Interface edits in a minibinder against phosphoribosylglycinamide formyltransferase

The binder covers a surface of phosphoribosylglycinamide formyltransferase that runs from an arginine-bearing helix, across a loop and a hydrophobic patch, to the exposed edge of a β-strand. The binder is a 68-residue miniprotein. All structures and outcomes here are computed, not measured, with each effect inferred by comparing modelled complexes.

Target sequence: MSASKLKLGVLVSGRGTNLQAILDGCAAGEIPAEVAVVVSNRPGVPALERAKKAGVPSVTIPHSRYGKWPGCRPAYERDLVRTLTEWDVQLVVCAGYDRLVGETLLDAFRGRILNIHPSLLPSFPGLHAQADALAYGVKVTGATVFFVDETVDGGPIILQEPVRVLDGDTVESLSARILEVEHRILPLAITLIAEKRVILEGRKVRILEKSGGAS

Starting binder sequence: MTEKEERIKRLENMIKNGKELKKDMLENRWLGIIYKGKSDEELDEMYAEQADAIIKSHKIILEELKKE

Here is the predicted structure of the unmutated complex.
């Protein structure tokens, strides 16, 4: 009798390239998880087409139908929680989700929400991480996968990987290079959780090594 | 049956099955994250609170839907 796979709910707002990396890893058997549902807060985005082509359920819950933000966030998140619960989601993965996570979603999924950020947190939190890194003149930036909590980009860090900033980088060229890293470390973080290798102690995360061969 | 009526019935069923939701949430406390420094009782409480929050959220949606 095989164990059921970790069920993911992936939140998207746009292109869905991180979603695609997750879908590919699951289909190849590299990520021992399944995408149970993709939820978009915006209609007609490319991420929805990626879900369709992969044969994965998708739901559009347009955030604009809920009134003025952030006051309407609880009402939006109640529908999000209902949808995630209907699909038996165990782990929520923010993969280009462009809304801050609020109390309603956290009350339902605390400790079970991942996000990825295109900087080496705690540096350059917020909406303009790549532009801020360029404007500051750092020589190294990167991507960070972390557990979402009440803070903006401040939850316990699971994985980070550096990216060099090159002379002549634009926001576009730097963002593309960071995205390549995101496509590796977000699937890896999901894999580590699915393999029960993530230890959380306070805000510190340790990764257990995979059981290797005995020697 | 209308889409709204189907949503209402689904929500009513999810609320009625709240004990099953709680049980499933407790079993999923082992989804792959090891919480060092928390007892089994503390983990059970944490997941039970999440289940209760989900059920409360469904009740709010149902109340709003019935007013439409």
């Amino acid at each position: 009798m095989s164990a059921s796979k970790l069920k993911l709910g992936v939140l998207v707002s746009g292109r869905g390239t991180n979603l695609q990396a997750i879908l590919d890893g699951c289909a190849a058997g590299e990520i021992p998880a399944e995408v149970a549902v993709v939820v978009s807060n915006r209609p007609g985005v490319p991420a929805l087409e990626r879900a369709k082509k992969a044969g994965v359920p998708s739901v559009t819950i347009p955030h604009s139908r809920y009134g003025k933000w952030p006051g309407c966030r609880p009402a939006y998140e109640r529908d999000l929680v209902r949808t995630l619960t209907e699909w038996d989601v165990q782990l929520v993965v923010c993969a280009g989700y462009d809304r801050l996570v609020g109390e309603t979603l956290l009350d339902a999924f605390r400790g079970r929400i991942l996000n990825i950020h295109p900087s080496l947190l705690p540096s350059f939190p917020g909406l303009h991480a790549q532009a801020d890194a360029l404007a500051y003149g750092v020589k190294v930036t990167g991507a960070t996968v972390f557990f979402v909590d009440e803070t903006v980009d401040g939850g316990p860090i699971i994985l980070q990987e550096p990216v060099r900033v090159l002379d002549g980088d634009t926001v576009e060229s730097l963002s593309a290079r960071i995205l390549e890293v995101e496509h590796r470390i977000l699937p890896l973080a999901i894999t580590l959780i699915a393999e029960k290798r993530v230890i959380l102690e306070g805000r510190k995360v340790r990764i257990l090594e995979k059981s290797g061969g005995a020697s | 049956m209308t889409e709204k009526e189907e949503r209402i019935k689904r929500l009513e069923n999810m609320i009625k099955n709240g004990k099953e939701l709680k049980k499933d949430m407790l079993e999923n406390r082992w989804l792959g994250i090891i919480y060092k420094g928390k007892s089994d009782e503390e983990l059970d409480e944490m997941y039970a609170e999440q289940a209760d929050a989900i059920i409360k959220s469904h009740k709010i949606i149902l109340e709003e839907l019935k007013k439409e």

In the starting model, the binder's two helices lie against the target helix spanning R78 to E86, and the second also reaches target D107 to R112. A binder loop meets target Q90, R112, F147 and I193, and the strand that follows pairs with target V198 and L200. Each candidate carries edits to the binder and is compared with the parent, the best design up to that point.

The first candidate, I33T, is predicted to be strongly deleterious. In the parent, this loop isoleucine rests against target F147 and I193, whereas threonine only grazes them and nearby G111, V198 and L200. A smaller, more polar side chain probably leaves this hydrophobic patch poorly covered.

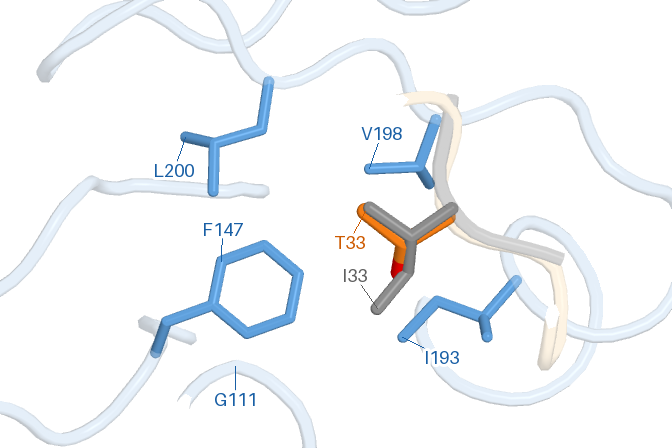
I33T near target F147, I193 and L200, with the old side chain in gray, the new one in orange and target residues in blue. Only one of the repeated predictions is pictured each time, with dashes for its possible hydrogen bonds; the discussion ignores those that don't recur across predictions.

Combining R10A with Y35D is expected to reduce affinity sharply, and the candidate has no reliable modelled placement. Binder R10, in the first helix, only brushes target E86, while Y35, in the strand, lies against target L200. Exchanging an aromatic ring for a carboxylate beside leucine is a plausible cost, but the two edits are not separated.

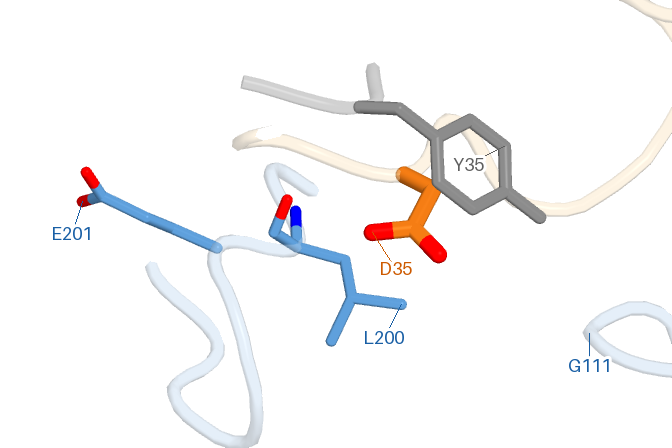
Y35D, overlaid on the parent's pose, with target G111, L200 and E201.

A53K, in the second helix, is predicted to be highly deleterious. The parent's alanine sits against target D107, and with lysine the model cannot place the binder with confidence. Although the charges are complementary, the site may lack room for a long side chain.

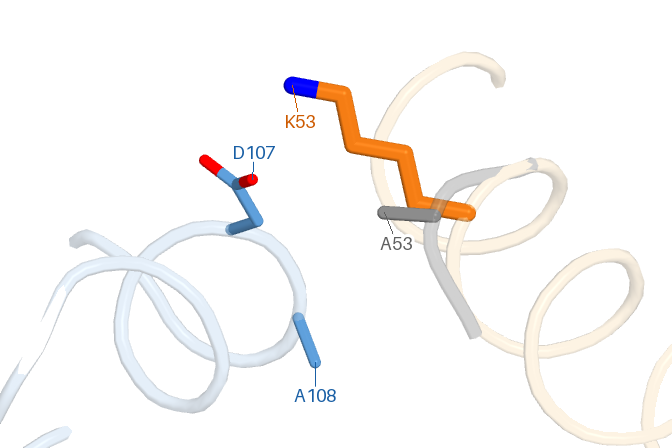
A53K beside target D107 and A108.

A large loss of affinity is expected for Q50L. Binder Q50, also in the second helix, lies against target A108 and F109 and hydrogen-bonds to R112 and the backbone of R110. Leucine is similar in size but cannot make side-chain hydrogen bonds, which may explain why no dependable pose emerges.

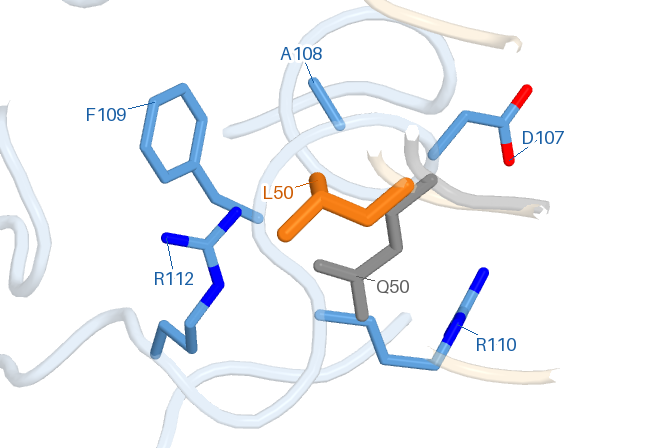
Q50L, superimposed on the parent's pose, with target A108, F109, R110 and R112.

The pair R7Q and Q50E is predicted to be strongly deleterious, leaving the binding mode uncertain. R7Q removes a first-helix positive charge near target R82, which should ease repulsion. Glutamate at position 50 keeps the shape of glutamine but cannot donate a hydrogen bond to a backbone carbonyl. That loss is a possible cause, although neither edit is tested alone.

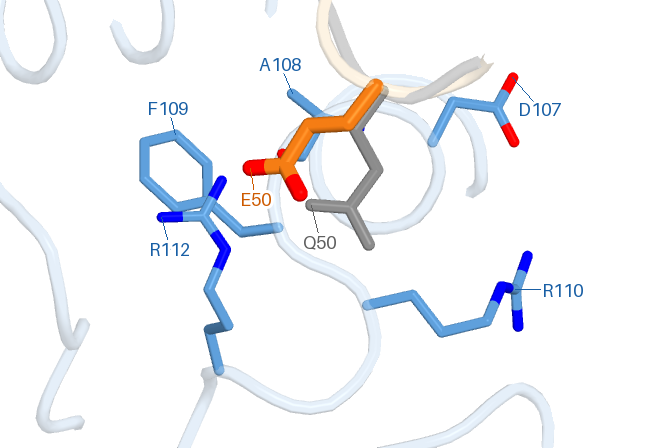
Q50E, overlaid on the parent's pose, near target A108, R110 and R112.

Together, L26I and L31I are expected to enhance affinity. Position 26, in the first helix, has no persistent target contact before or after. In the loop, I31 retains the leucine's contacts with target Q90 and R112 and also reaches target L6. The altered branching may fit better, though an indirect contribution from I26 is possible. This candidate becomes the parent.

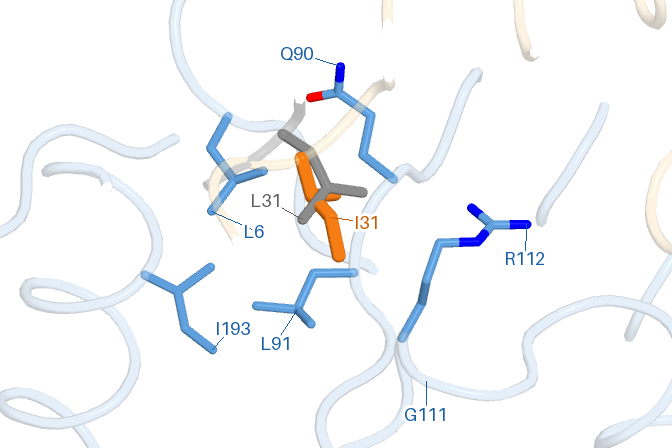
L31I with target L6, Q90 and R112.

K36I with Q50V is predicted to be markedly deleterious, and the complex is not confidently modelled. In the parent's strand, K36 contacts target I199 and E201 and bonds to L200 through its backbone, while lying near the like-charged R206. Isoleucine removes that repulsion but also any attraction to E201. Valine gives up the hydrogen bonds of Q50, which may matter more.

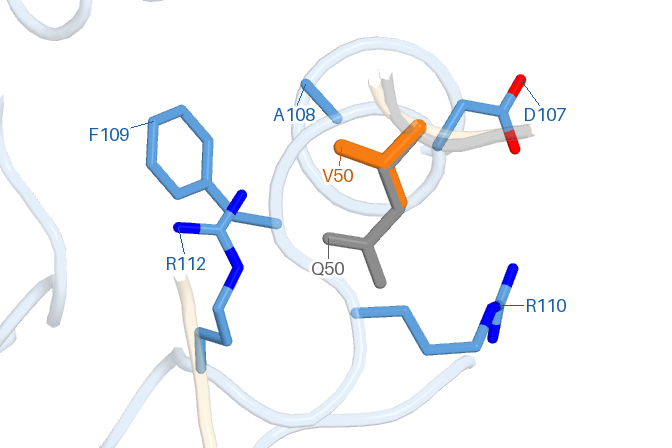
Q50V, placed on the parent's pose, with target A108, R110 and R112.

For I34R with Q50L, the prediction is a steep reduction in affinity, without a reliable pose. Binder I34 forms backbone hydrogen bonds with target V198 and L200 and rests its side chain on I199. Arginine seems less suited to that nonpolar contact, but Q50L alone was already predicted to be damaging, so the effect of I34R is unresolved.

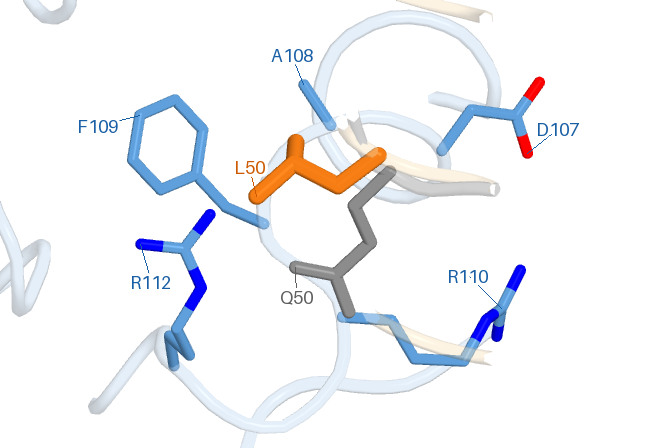
Q50L, overlaid on the parent's pose, among target D107 to R110 and R112.

I33S is predicted to be strongly deleterious. Serine removes most of the side chain that covers target F147 and I193, and the binder no longer docks convincingly. As with threonine, the likely reason is that nothing else in this parent's loop fills the patch.

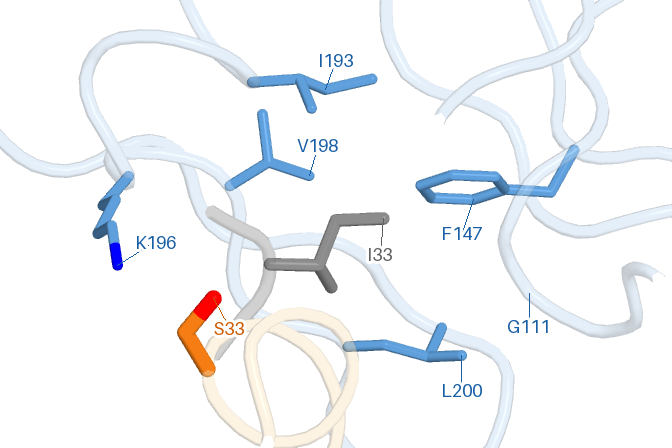
I33S near target F147, I193 and V198.

The loop edit W30D is predicted to be beneficial. Tryptophan lies against target Q90 and R112, with a backbone hydrogen bond to Q90, whereas aspartate forms a salt bridge with target K196. Binder L21 and Y47 also gain contacts, with target T85 and R112 respectively. The benefit may reflect both the charge pair and a resettling of the binder once the bulky ring is gone. D30 is carried into the new parent.

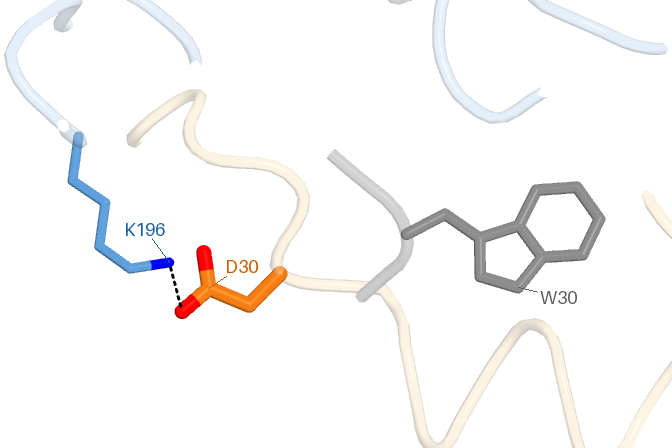
W30D and target K196, with the previous binder overlaid on the new pose.

A candidate carrying L21A, A53V, I54V and I61A is expected to reduce affinity greatly and has no trustworthy pose. In the parent's helices, L21 contacts target T85, I54 contacts V81, T85 and A108, and I61 contacts R78 and R82. All three shrink, while A53 grows against target D107. Lost packing and crowding could each contribute.

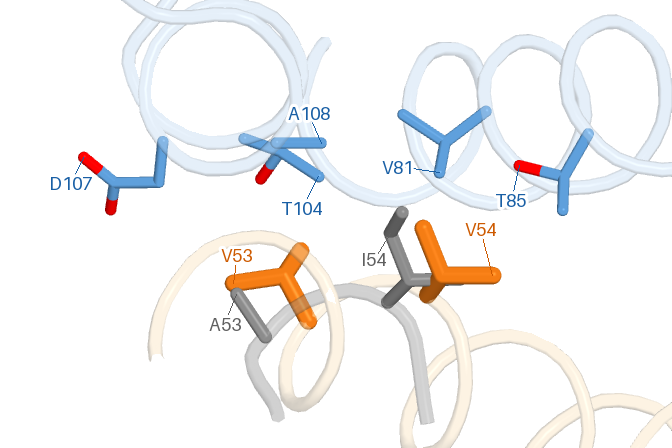
I54V and A53V with target V81, T85, D107 and A108.

The combination of L11P, M14I, I31D and Y47S is predicted to be severely deleterious, with no settled binding mode. Binder L11 and M14 cover target R82, M14 also meets T85 and E86, I31 meets Q90 and R112, and Y47 meets R112. Proline may disrupt the first helix, and aspartate and serine remove nonpolar bulk, but no single cause can be assigned.

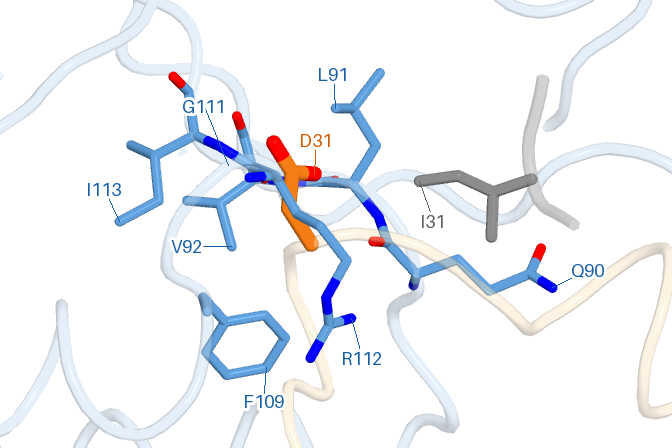
I31D, superimposed on the parent's pose, near target Q90, L91 and R112.

Predicted affinity is much reduced when G32Q, K36R, Q50K and I54T are made together, and placement is again uncertain. Binder G32 only skims target I193 and K196 to V198, and K36 forms a salt bridge with target E201 that arginine could in principle keep. Lysine at position 50 brings positive charge toward target R112, and threonine makes the contact with target V81 more polar. Either could be costly.

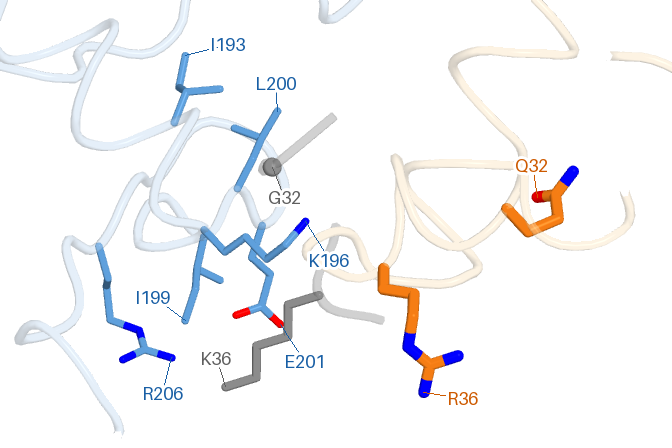
K36R and G32Q, overlaid on the parent's pose, with target I193, K196, E201 and R206.

S57A is predicted to be neutral. Serine and alanine at this second-helix position both lie against target R78, suggesting that the hydroxyl contributes little. The parent is unchanged.

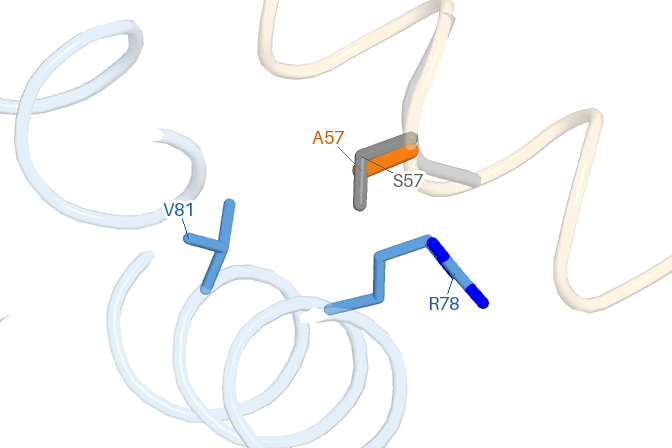
S57A beside target R78 and V81.

The set G32V, I33S, S57A and H58L is expected to enhance affinity. Where glycine made only glancing contact, V32 now sits against target L91, R112, F147 and I193, while S33 is barely engaged. A57 stays on target R78, and L58 keeps the histidine's contact with target R82 but not T85. Binder L21 loses target T85, and I31 loses Q90 and R112.

Valine appears to take over the hydrophobic patch from position 33, which would explain why serine is now tolerated there. Neither G32V nor H58L is tested alone, so the gain belongs to the set, and all four edits pass into the new parent.

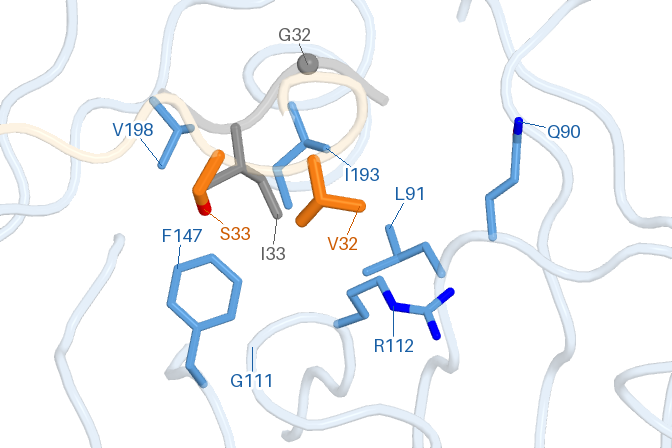
G32V and I33S with target L91, R112, F147 and I193.

R10E, D30N, Y35H and A57E are jointly predicted to be strongly deleterious, and no reliable complex results. Binder R10 now forms a salt bridge with target E86, so glutamate would turn attraction into repulsion. D30 is by now only marginally in contact with target K196. Y35H and A57E put more polar groups against target L200 and R78 respectively, with unknown individual effects.

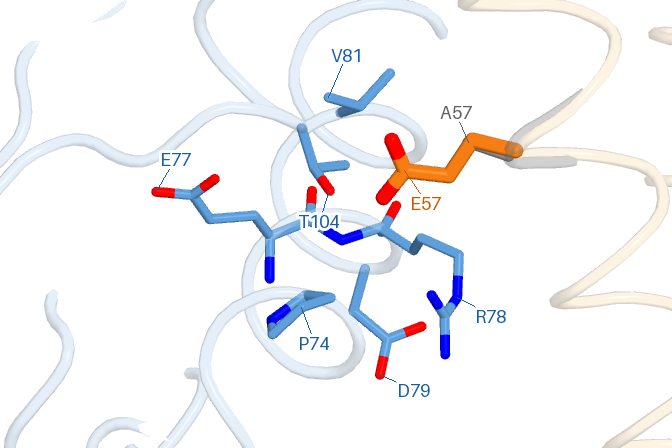
A57E, placed on the parent's pose, near target E77, R78 and V81.

A candidate with M14R, V32I, S33I and A57I is expected to reduce affinity, though its pose remains defined. R14 stays against target T85, hydrogen-bonds to the T85 and E86 backbone and forms a salt bridge with target D88. I32 keeps target L91, R112 and I193 but loses F147, which I33 contacts along with G111 and L200. I57 extends from target R78 to V81 and T104. Elsewhere, binder I31 meets target L6 and binder R7 approaches the like-charged R82. These mostly added contacts do not readily explain the decline.

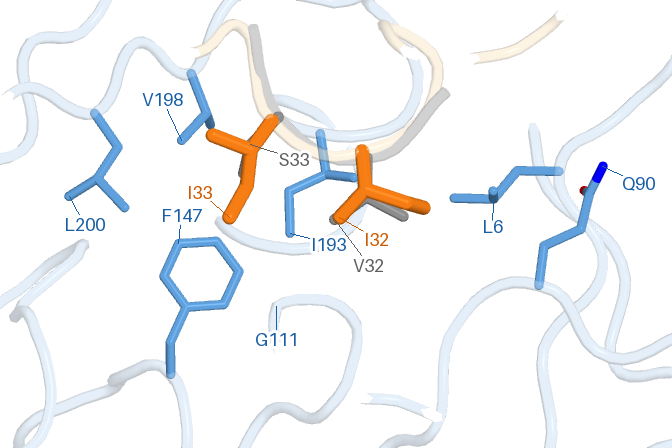
V32I and S33I with target G111, F147, I193 and L200.

K36Y, Y47E, L58F and I60V together are predicted to be highly deleterious, with no dependable placement. In the parent, K36 lies against target E201, Y47 grazes R112, L58 rests on R82 and I60 on R78. The edits alter charge at the first two positions and size at the other two, and the contacts do not single out a cause.

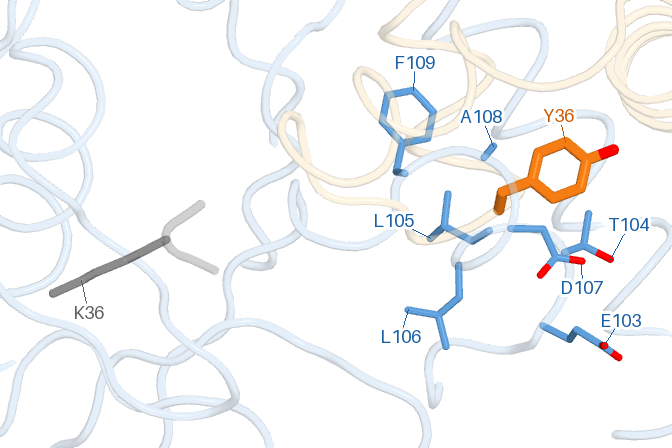
K36Y, overlaid on the parent's pose, with target E103 to F109.

The best design overall carries L26I, W30D, L31I, G32V, I33S, S57A and H58L. It is predicted to be far better than the starting binder, and its interface is modelled with confidence.

Final binder sequence: MTEKEERIKRLENMIKNGKELKKDMIENRDIVSIYKGKSDEELDEMYAEQADAIIKALKIILEELKKE

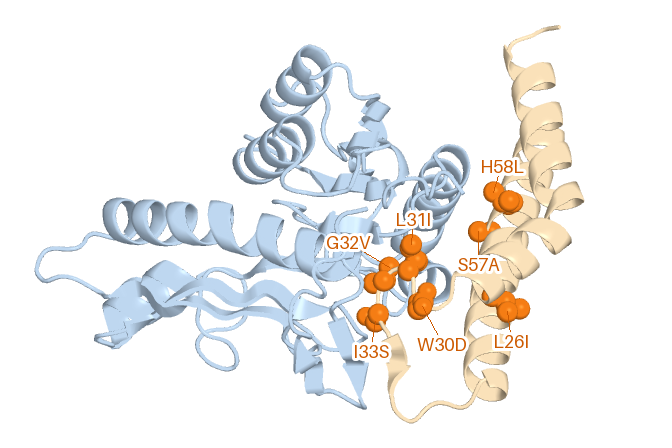
The final complex, with the target in pale blue, the binder in pale orange and side chains that differ from the start as orange spheres.

For this target, the predictions favor an aliphatic side chain on the F147 and I193 patch, supplied by binder I33 or, in the best design, V32. They also favor glutamine at binder position 50, hydrogen-bonding to target R112 and the R110 backbone, and alanine at position 53 against target D107. Aspartate is preferred to tryptophan at position 30, although its salt bridge does not persist.

On less direct evidence, the models favor keeping binder residues 34 to 36 paired with the target strand, with I34 on I199 and Y35 on L200. Nonpolar L11, M14, I54, L58, I60 and I61 cover the target helix, alongside a small residue at position 57 and R10 opposite target E86. The predictions argue against leaving the hydrophobic patch uncovered, replacing Q50, putting lysine at position 53, or enlarging side chains merely to add contacts.